# Mutating a nanobody against the Legionella Vir protein

Target, the Vir protein of Legionella: MYQETMSSSSSDIRKAERRIDLLFSKFAAFYGHVWRSQFKDEVFLKFAKKEWQEALSEFADSVLTKAILNCRDFYELPPTLPQLMQCCRQIKKQTTFHVVKEGYVPANKELVESCLQRCKEFLGR

Starting nanobody, numbered sequentially rather than by an antibody scheme: EVQLQASGGGLVQAGGSLRLSCAASGSISNIRIMAWYRQSPGKERELVAKSNQTLYLIADSVKGRFTISNDAAKNTVDLQMNSLKPEDTAVYYCNARPPRGGPRIRPSDGVWGQGTQVTVSS

Predicted starting complex, target first:
């Protein structure tokens, strides 16, 4: 019997559905009725979640989480799907930490300065 | 604490261009959002444009004519104003919102620069 990718796909699909459910719940909390009123019809809500899940599937959970918070802090009205995707793309480009066992390279000047300040504090000022 | 220095205003003929600049200094490592607002006499201060390191928003009234850019190395935010109209005449204010104190709801909770006058003659 062949092992098909559909078994792996099912687990991945359920995980992706859960993160989209979380995103929709967060935006409902952030934007209130402005968000919820767009999705009063349960059939349309299910369709919208599926479309958003597909569009956002290329982004890691960490990127999406940062994008959701960035949108909360920046947009007074709910972002459109393309706006959220653009935010995700920018965060991928701006992700400043790739901490590895060696070759650690901070990409953000402000973060580097913060780390240096903490080192000064540990060394007795 | 953050200090903001705005510059670049002046008198220009309709159809002309100006570039405003706002430089942040002090405890600037955690500035999240920098914005330009404007206020005409007798009117409330209105948002023109805002940006963070990831996103930007331009007010509909100036979309296509104004652009916002920032330079993290210089800690500046610039407003390029093209195709200026007499209705763009206002005092332009720079605003910065520091990260502490939870979600930012209103621009009045941030730090304001001194305004710079922009006057567009017909």
């Amino acid at each position: 019997m062949y092992q098909e990718t559909m078994s792996s796909s099912s687990s991945d699909i359920r995980k992706a559905e859960r993160r989209i459910d979380l995103l929709f719940s967060k935006f409902a909390a952030f934007y209130g009725h402005v968000w919820r009123s767009q999705f009063k019809d349960e059939v349309f809500l299910k369709f919208a979640k599926k479309e958003w899940q597909e569009a956002l599937s290329e982004f890691a959970d960490s990127v999406l989480t940062k994008a959701i918070l960035n949108c909360r802090d920046f947009y007074e009205l709910p972002p459109t799907l393309p706006q959220l995707m653009q935010c995700c793309r920018q965060i991928k480009k701006q992700t400043t930490f790739h901490v590895v066992k060696e070759g650690y390279v901070p990409a953000n000047k402000e973060l580097v300065e913060s780390c240096l300040q903490r080192c000064k504090e540990f060394l007795g000022r | 604490e953050v200090q903001l220095q705005a510059s670049g205003g002046g008198l220009v003929q309709a159809g002309g261009s100006l570039r405003l600049s706002c430089a942040a200094s002090g405890s600037i490592s955690n500035i999240r959002i920098m914005a330009w607002y404007r206020q005409s006499p007798g009117k409330e201060r209105e948002l023109v444009a805002k940006s963070n390191q990831t996103l930007y928003l331009i007010a509909d009234s100036v979309k296509g004519r104004f652009t916002i850019s920032n330079d993290a190395a210089k800690n500046t935010v610039d407003l390029q104003m093209n195709s200026l109209k007499p209705e763009d005449t206002a005092v332009y204010y720079c605003n910065a919102r520091p990260p502490r104190g939870g979600p930012r709801i209103r621009p009045s909770d941030g730090v304001w620069g001194q305004g710079t006058q922009v006057t567009v003659s017909s």

All structures and changes in binding described here were computed, and none was checked by experiment.

## CDR2 and its surroundings

The first design introduced p.Ser51Met into CDR2. The starting nanobody, which served as the baseline, had no reliably modelled binding mode, so Ser51 had no known partners. The mutant scored below it and was dropped. Its placement was just as uncertain, leaving no contacts to explain the result.

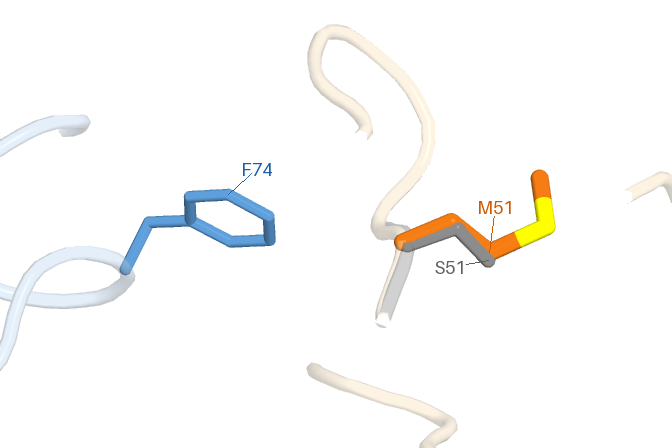
The p.Ser51Met site near target Phe74, with the old side chain gray, the new one orange and target residues blue. Only one of the repeated predictions is pictured each time, with dashes for its possible hydrogen bonds; the text follows the consensus of the predictions, so the two can differ.

Next came p.Thr54Tyr, at another CDR2 residue with no assignable contacts. Predicted affinity increased greatly, and this became the baseline. The nanobody now had a defined pose, in which Tyr54 hydrogen-bonded to target Lys66 and lay against Lys66, Asn70, Gln90, Ile91 and Gln94. A broad aromatic ring can probably bridge these helical residues in a way that the short threonine cannot.

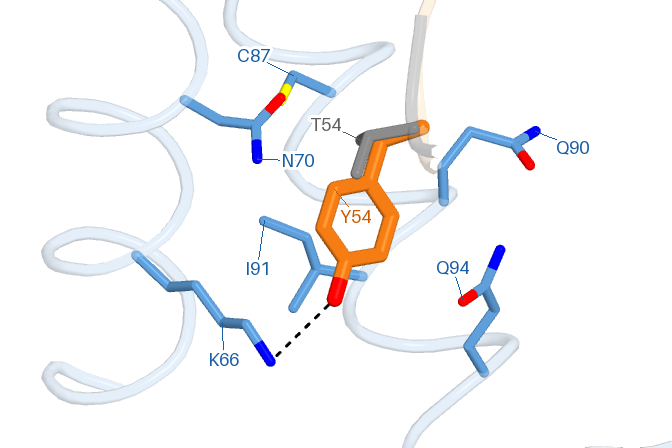
The p.Thr54Tyr site among target Lys66, Asn70, Cys87, Gln90, Ile91 and Gln94.

In p.Ile33Phe + p.Tyr54Phe + p.Tyr56Asp, that tyrosine changed along with Ile33 of CDR1, which rested on target Phe74, and Tyr56, which only grazed it. The design underperformed in silico and was set aside. The pose moved, and Phe54 kept the other partners but lost all contact with target Lys66. Positions 33 and 56 touched Phe74 much as before, while nanobody Arg32 gained a salt bridge to target Asp73. The missing hydroxyl may have mattered, but its effect could not be separated from the other mutations.

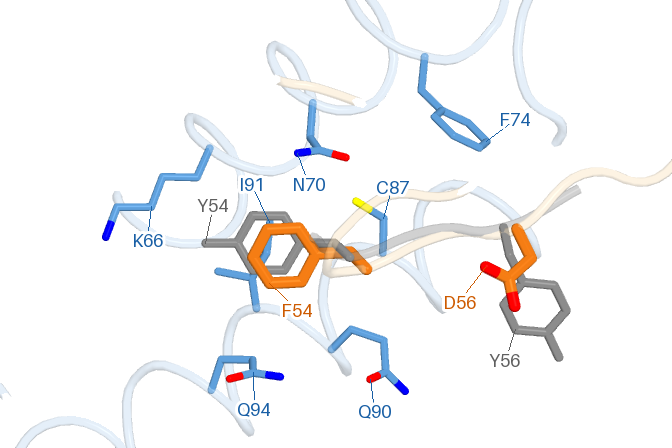
The p.Tyr54Phe and p.Tyr56Asp sites, with target residues including Lys66, Asn70 and Phe74.

The pair p.Tyr56Thr + p.Pro99Ser replaced the tyrosine grazing target Phe74 and a CDR3 proline with no lasting contact. It was superior by the score, so both mutations were carried forward. In an adjusted pose, Thr56 still only brushed Phe74, and Ser99 brushed target Asp73. Such faint contacts did not explain the gain.

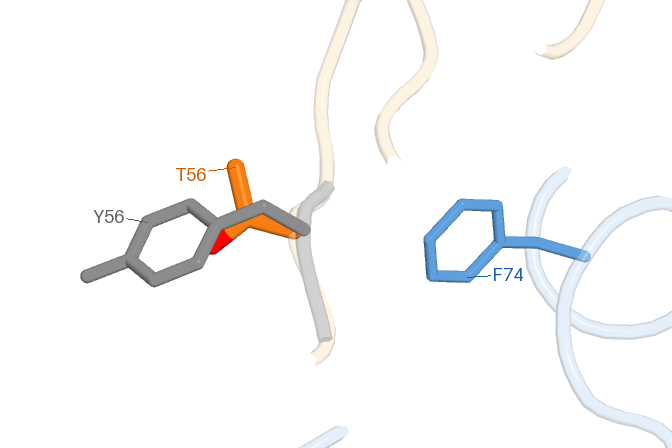
The p.Tyr56Thr site beside target Phe74.

With p.Asn52Ser, the nanobody gave up an asparagine that hydrogen-bonded to target Asn70 and leaned on Phe74. The mutation was expected to enhance affinity and joined the baseline. Ser52 kept only the Phe74 contact, but the nanobody repositioned: its Leu55 reached target Cys71, and its Arg97 hydrogen-bonded to the backbone of target Asp73. The smaller side chain may have let the loop seat better, outweighing the lost bond.

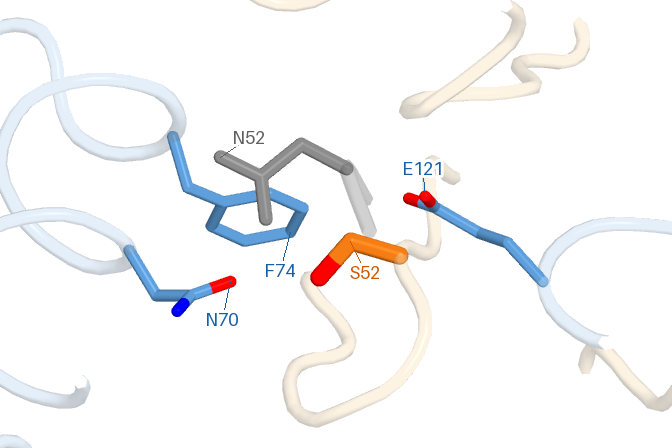
The p.Asn52Ser site with target Asn70, Phe74 and Glu121.

## CDR1, CDR3 and the surface around target Phe74

Ile105 of CDR3 lay along target Asp73, Phe74, Tyr75 and Glu76 when p.Ile105Leu was tested. Predicted affinity was essentially unchanged, and the baseline stayed. After a shift in pose, Leu105 merely skimmed target Arg72, Asp73, Tyr75 and Glu76, suggesting that the isoleucine's closer packing contributed little at this stage.

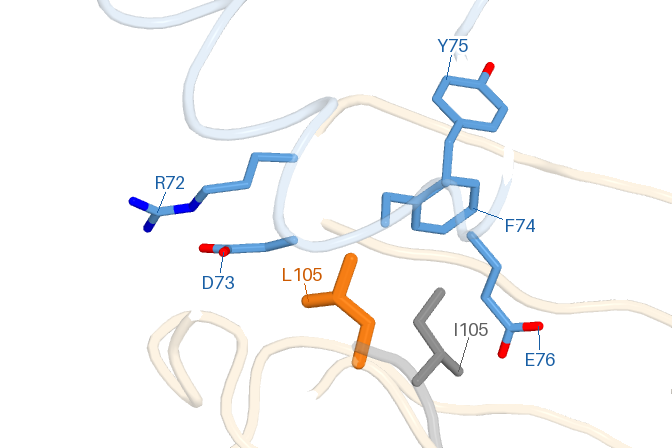
The p.Ile105Leu site alongside target residues Arg72 to Glu76.

The mutation p.Ile31Arg altered a CDR1 residue that had no persistent partner. This design scored level with the baseline and was not adopted. Arg31 found no partner either, which probably explains the tolerance. As the pose moved, nanobody Leu55 picked up target Asn70, while nanobody Arg97 lost its bond to Asp73.

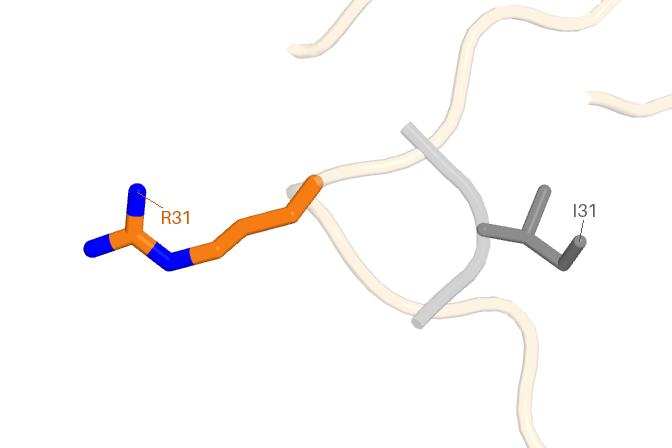
The p.Ile31Arg site, with no target residue near enough to be drawn.

The design p.Leu55Phe + p.Gly101Asp changed a CDR2 leucine nestled among target Cys71, Phe74, Tyr75 and Cys87, and a CDR3 glycine at the edge of target Arg72 and Asp73. It was far inferior by the score and was discarded. No dependable pose remained. A rigid ring may have fitted the leucine's niche poorly, or the new aspartate may have been repelled by Asp73.

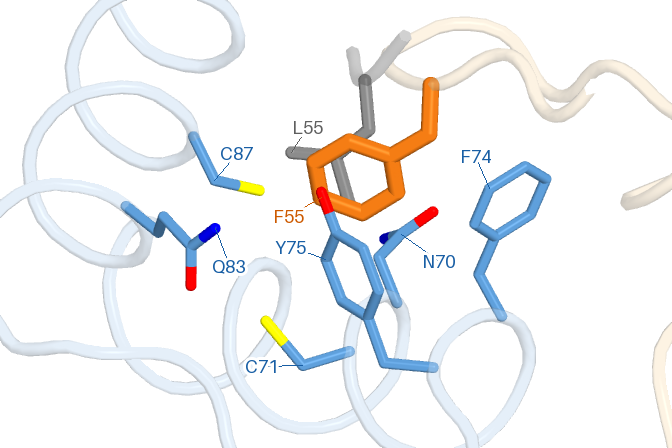
The p.Leu55Phe site with target Asn70, Cys71, Phe74, Tyr75, Gln83 and Cys87.

Three loops changed in p.Ile33Gln + p.Lys50Tyr + p.Pro103Arg. Ile33 and Lys50 both pressed against target Phe74, with Lys50 also hydrogen-bonding to its backbone, while Pro103 touched target Phe30. Predicted affinity decreased sharply, so none was kept. The complex could no longer be modelled with confidence. Disrupting two partners of Phe74 at once was a plausible cause, although Arg103 could also have contributed.

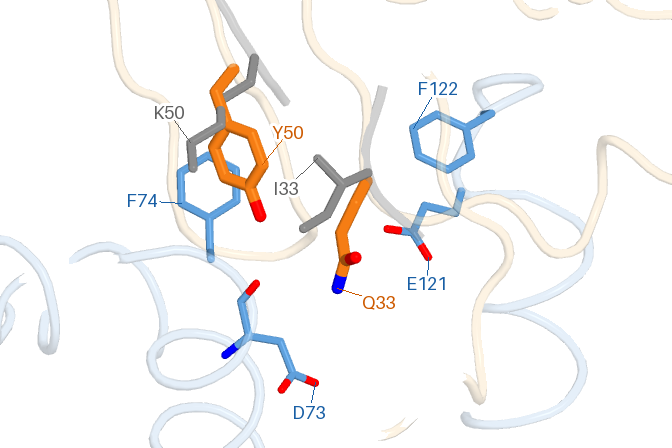
The p.Ile33Gln and p.Lys50Tyr sites with target Asp73, Phe74, Glu121 and Phe122.

Another triple, p.Arg32Lys + p.Pro103Ala + p.Arg104Tyr, replaced Arg32, which sat against the like-charged target Arg118; Pro103, which touched target Phe30; and Arg104, which had no stable contact. It outperformed the baseline in silico and took its place. In the new pose, Lys32 stood clear of the target, and Ala103 brushed target Arg72 and Asp73. Tyr104 lay across target Phe74, Tyr75 and Glu76. The backbones of Tyr104 and Ile105 hydrogen-bonded to those of target Arg72 and Asp73, respectively, although nanobody Arg97 lost its bond to Asp73. Relieved repulsion, aromatic packing and backbone pairing could each have helped.

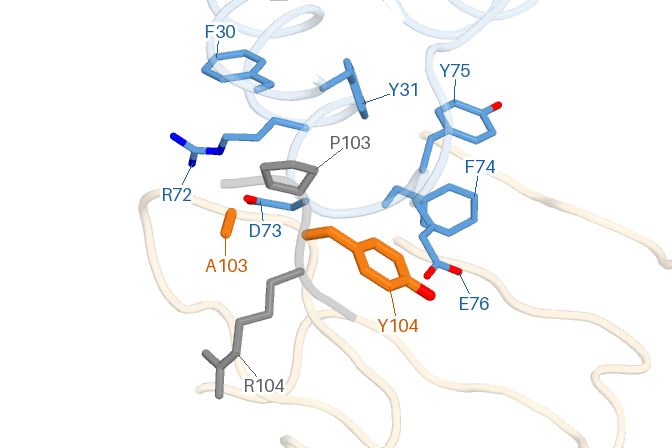
The p.Arg104Tyr and p.Pro103Ala sites with target Phe30, Tyr31 and residues Arg72 to Glu76.

## CDR2 at the target helices, and its interplay with CDR3

The combination p.Tyr54Val + p.Tyr104Ser + p.Ile105Leu removed the tyrosine spanning the target helices, along with the two CDR3 residues paired with target Arg72 and Asp73. It scored far below the baseline, which was retained. The pose shifted, Val54 reached only target Asn70 and Gln90, and neither Ser104 nor Leu105 held a lasting contact. Nanobody Leu55 also left target Cys71. Weakening both loops together probably accounted for the drop.

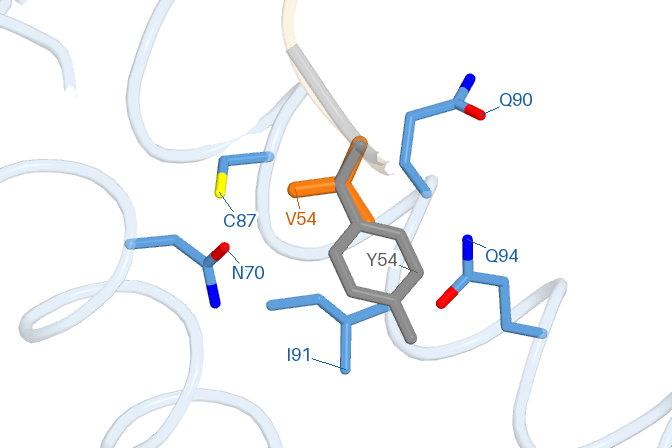
The p.Tyr54Val site with target Asn70, Cys87, Gln90, Ile91 and Gln94.

Small polar residues entered through p.Tyr54Ser + p.Ile105Thr. Tyr54 had stretched from target Lys66 to Gln94, and Ile105 had both packed and backbone-bonded with target Asp73. The pair was expected to reduce affinity greatly and was rejected. The binding mode became uncertain, as it had been with threonine at 54 in the starting nanobody. That parallel implicated the lost ring, without clearing Thr105.

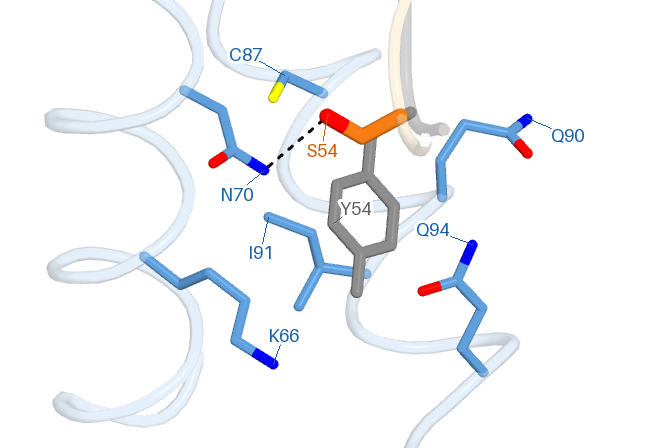
The p.Tyr54Ser site among target Lys66, Asn70, Cys87, Gln90, Ile91 and Gln94.

In p.Leu55Met + p.Thr56Ser, the leucine among target Cys71, Phe74, Tyr75 and Cys87 changed together with the threonine grazing Phe74. The design underperformed by a wide margin in silico and went no further. Met55 kept the leucine's partners and added target Asn70, while Ser56 still grazed Phe74. However, the pose moved, and nanobody Tyr104 lost its backbone bond to target Arg72 and its packing against Phe74 and Tyr75. A locally acceptable fit in CDR2 apparently came at the expense of CDR3.

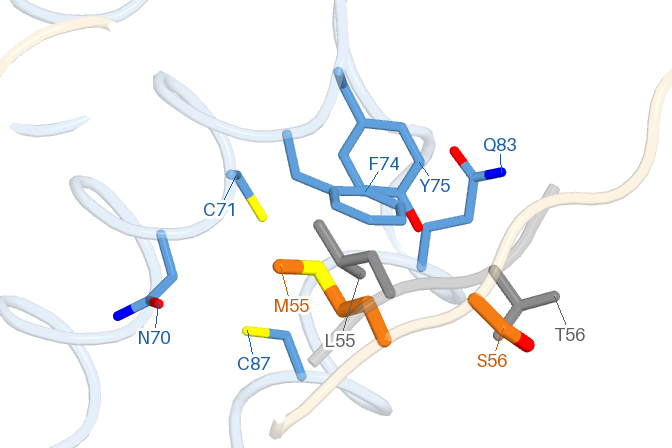
The p.Leu55Met and p.Thr56Ser sites, with target residues including Asn70, Cys71, Phe74, Tyr75 and Cys87.

The single mutation p.Leu55Val shortened the same leucine, the partner of target Cys71, Phe74, Tyr75 and Cys87. Predicted affinity fell steeply, and leucine stayed. Val55 touched only Phe74 and Cys87, and nanobody Tyr54 no longer packed against target Lys66. A new hydrogen bond from nanobody Ser52 to target Asn70 did not compensate. Valine was probably too short to fill this largely hydrophobic niche.

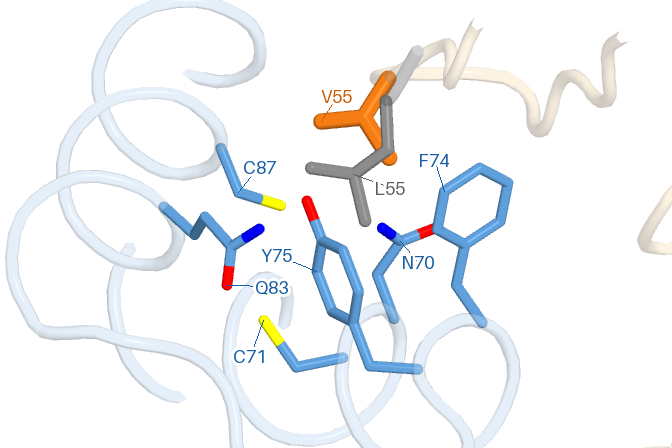
The p.Leu55Val site with target Asn70, Cys71, Phe74, Tyr75, Gln83 and Cys87.

With p.Ser52Asn, the serine resting on target Phe74 reverted to the original residue. The design was inferior by the score and was not kept. Asn52 still touched Phe74, but in the altered pose nanobody Leu55 lost target Cys71, even as the backbone of nanobody Gly102 gained a bond to target Arg72. This mirrored the earlier swap, supporting the inference that serine helps Leu55 settle.

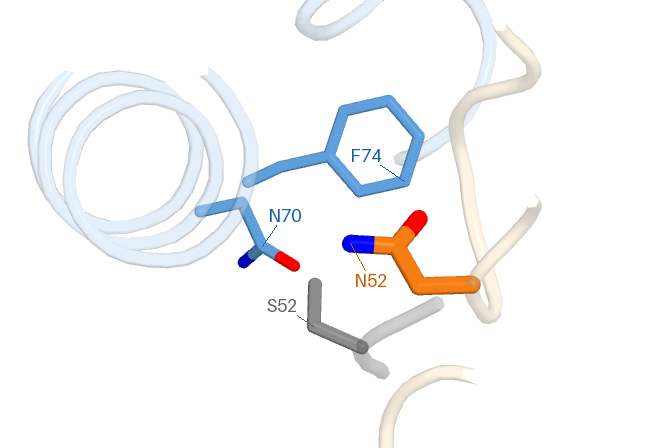
The p.Ser52Asn site beside target Asn70 and Phe74.

The mutation p.Tyr54Ile put an aliphatic side chain in place of the ring lying against target Lys66, Asn70, Gln90, Ile91 and Gln94. It scored far below the baseline and was dropped. Ile54 retained only Asn70 and Ile91. Other nanobody contacts went too: the backbone bond from Gln53 to target Gln94, Leu55 against target Cys71, and the backbone bond from Tyr104 to target Arg72. Hydrophobicity alone seemed insufficient, with the ring's breadth probably steadying the whole interface.

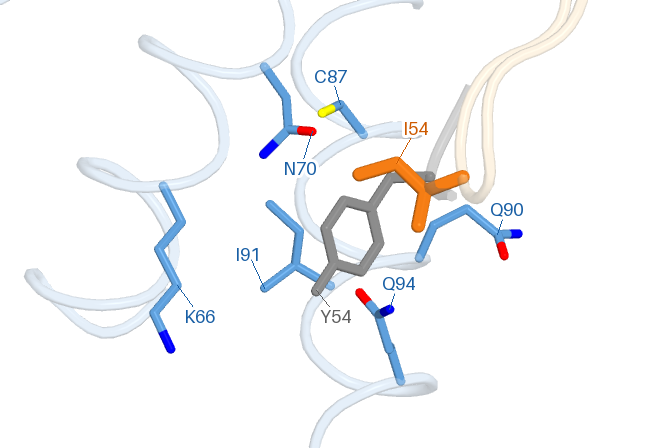
The p.Tyr54Ile site among target Lys66, Asn70, Cys87, Gln90, Ile91 and Gln94.

## The interface as a whole

The best design carried p.Arg32Lys + p.Asn52Ser + p.Thr54Tyr + p.Tyr56Thr + p.Pro99Ser + p.Pro103Ala + p.Arg104Tyr. It far outperformed the starting nanobody in silico and had a confidently modelled interface.

Its sequence: EVQLQASGGGLVQAGGSLRLSCAASGSISNIKIMAWYRQSPGKERELVAKSSQYLTLIADSVKGRFTISNDAAKNTVDLQMNSLKPEDTAVYYCNARPSRGGAYIRPSDGVWGQGTQVTVSS

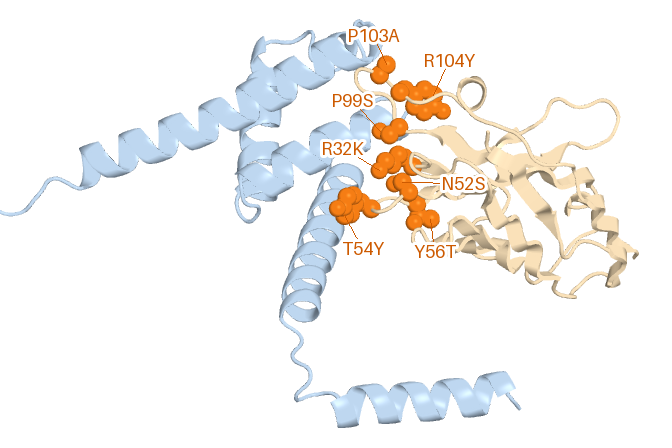
The final complex, with the target pale blue, the nanobody pale orange and side chains that differ from the start as orange spheres.

The predictions favored a nanobody that anchored CDR2 on the target helices and surrounded target Phe74. Position 54 called for a broad aromatic side chain, with tyrosine the best tested, beside a Gln53 hydrogen-bonded to target Gln94. Position 55 favored leucine among target Cys71, Phe74, Tyr75 and Cys87, and position 52 favored the small serine over asparagine. Nanobody Ile33, Lys50 and Leu57 added packing around Phe74, with Lys50 also bonding to its backbone. In CDR3, the favored arrangement laid Tyr104 over target Phe74 to Glu76 and paired the backbone at 104 and 105 with target Arg72 and Asp73, although Tyr104 was never tested alone.

The predictions argued against small or aliphatic residues at 54 and against valine at 55. Phenylalanine or methionine at 55, and replacements of Ile33 or Lys50, also warranted caution, though they appeared only in combinations. An added hydrogen bond or contact was not favored when it came with the loss of these central interactions.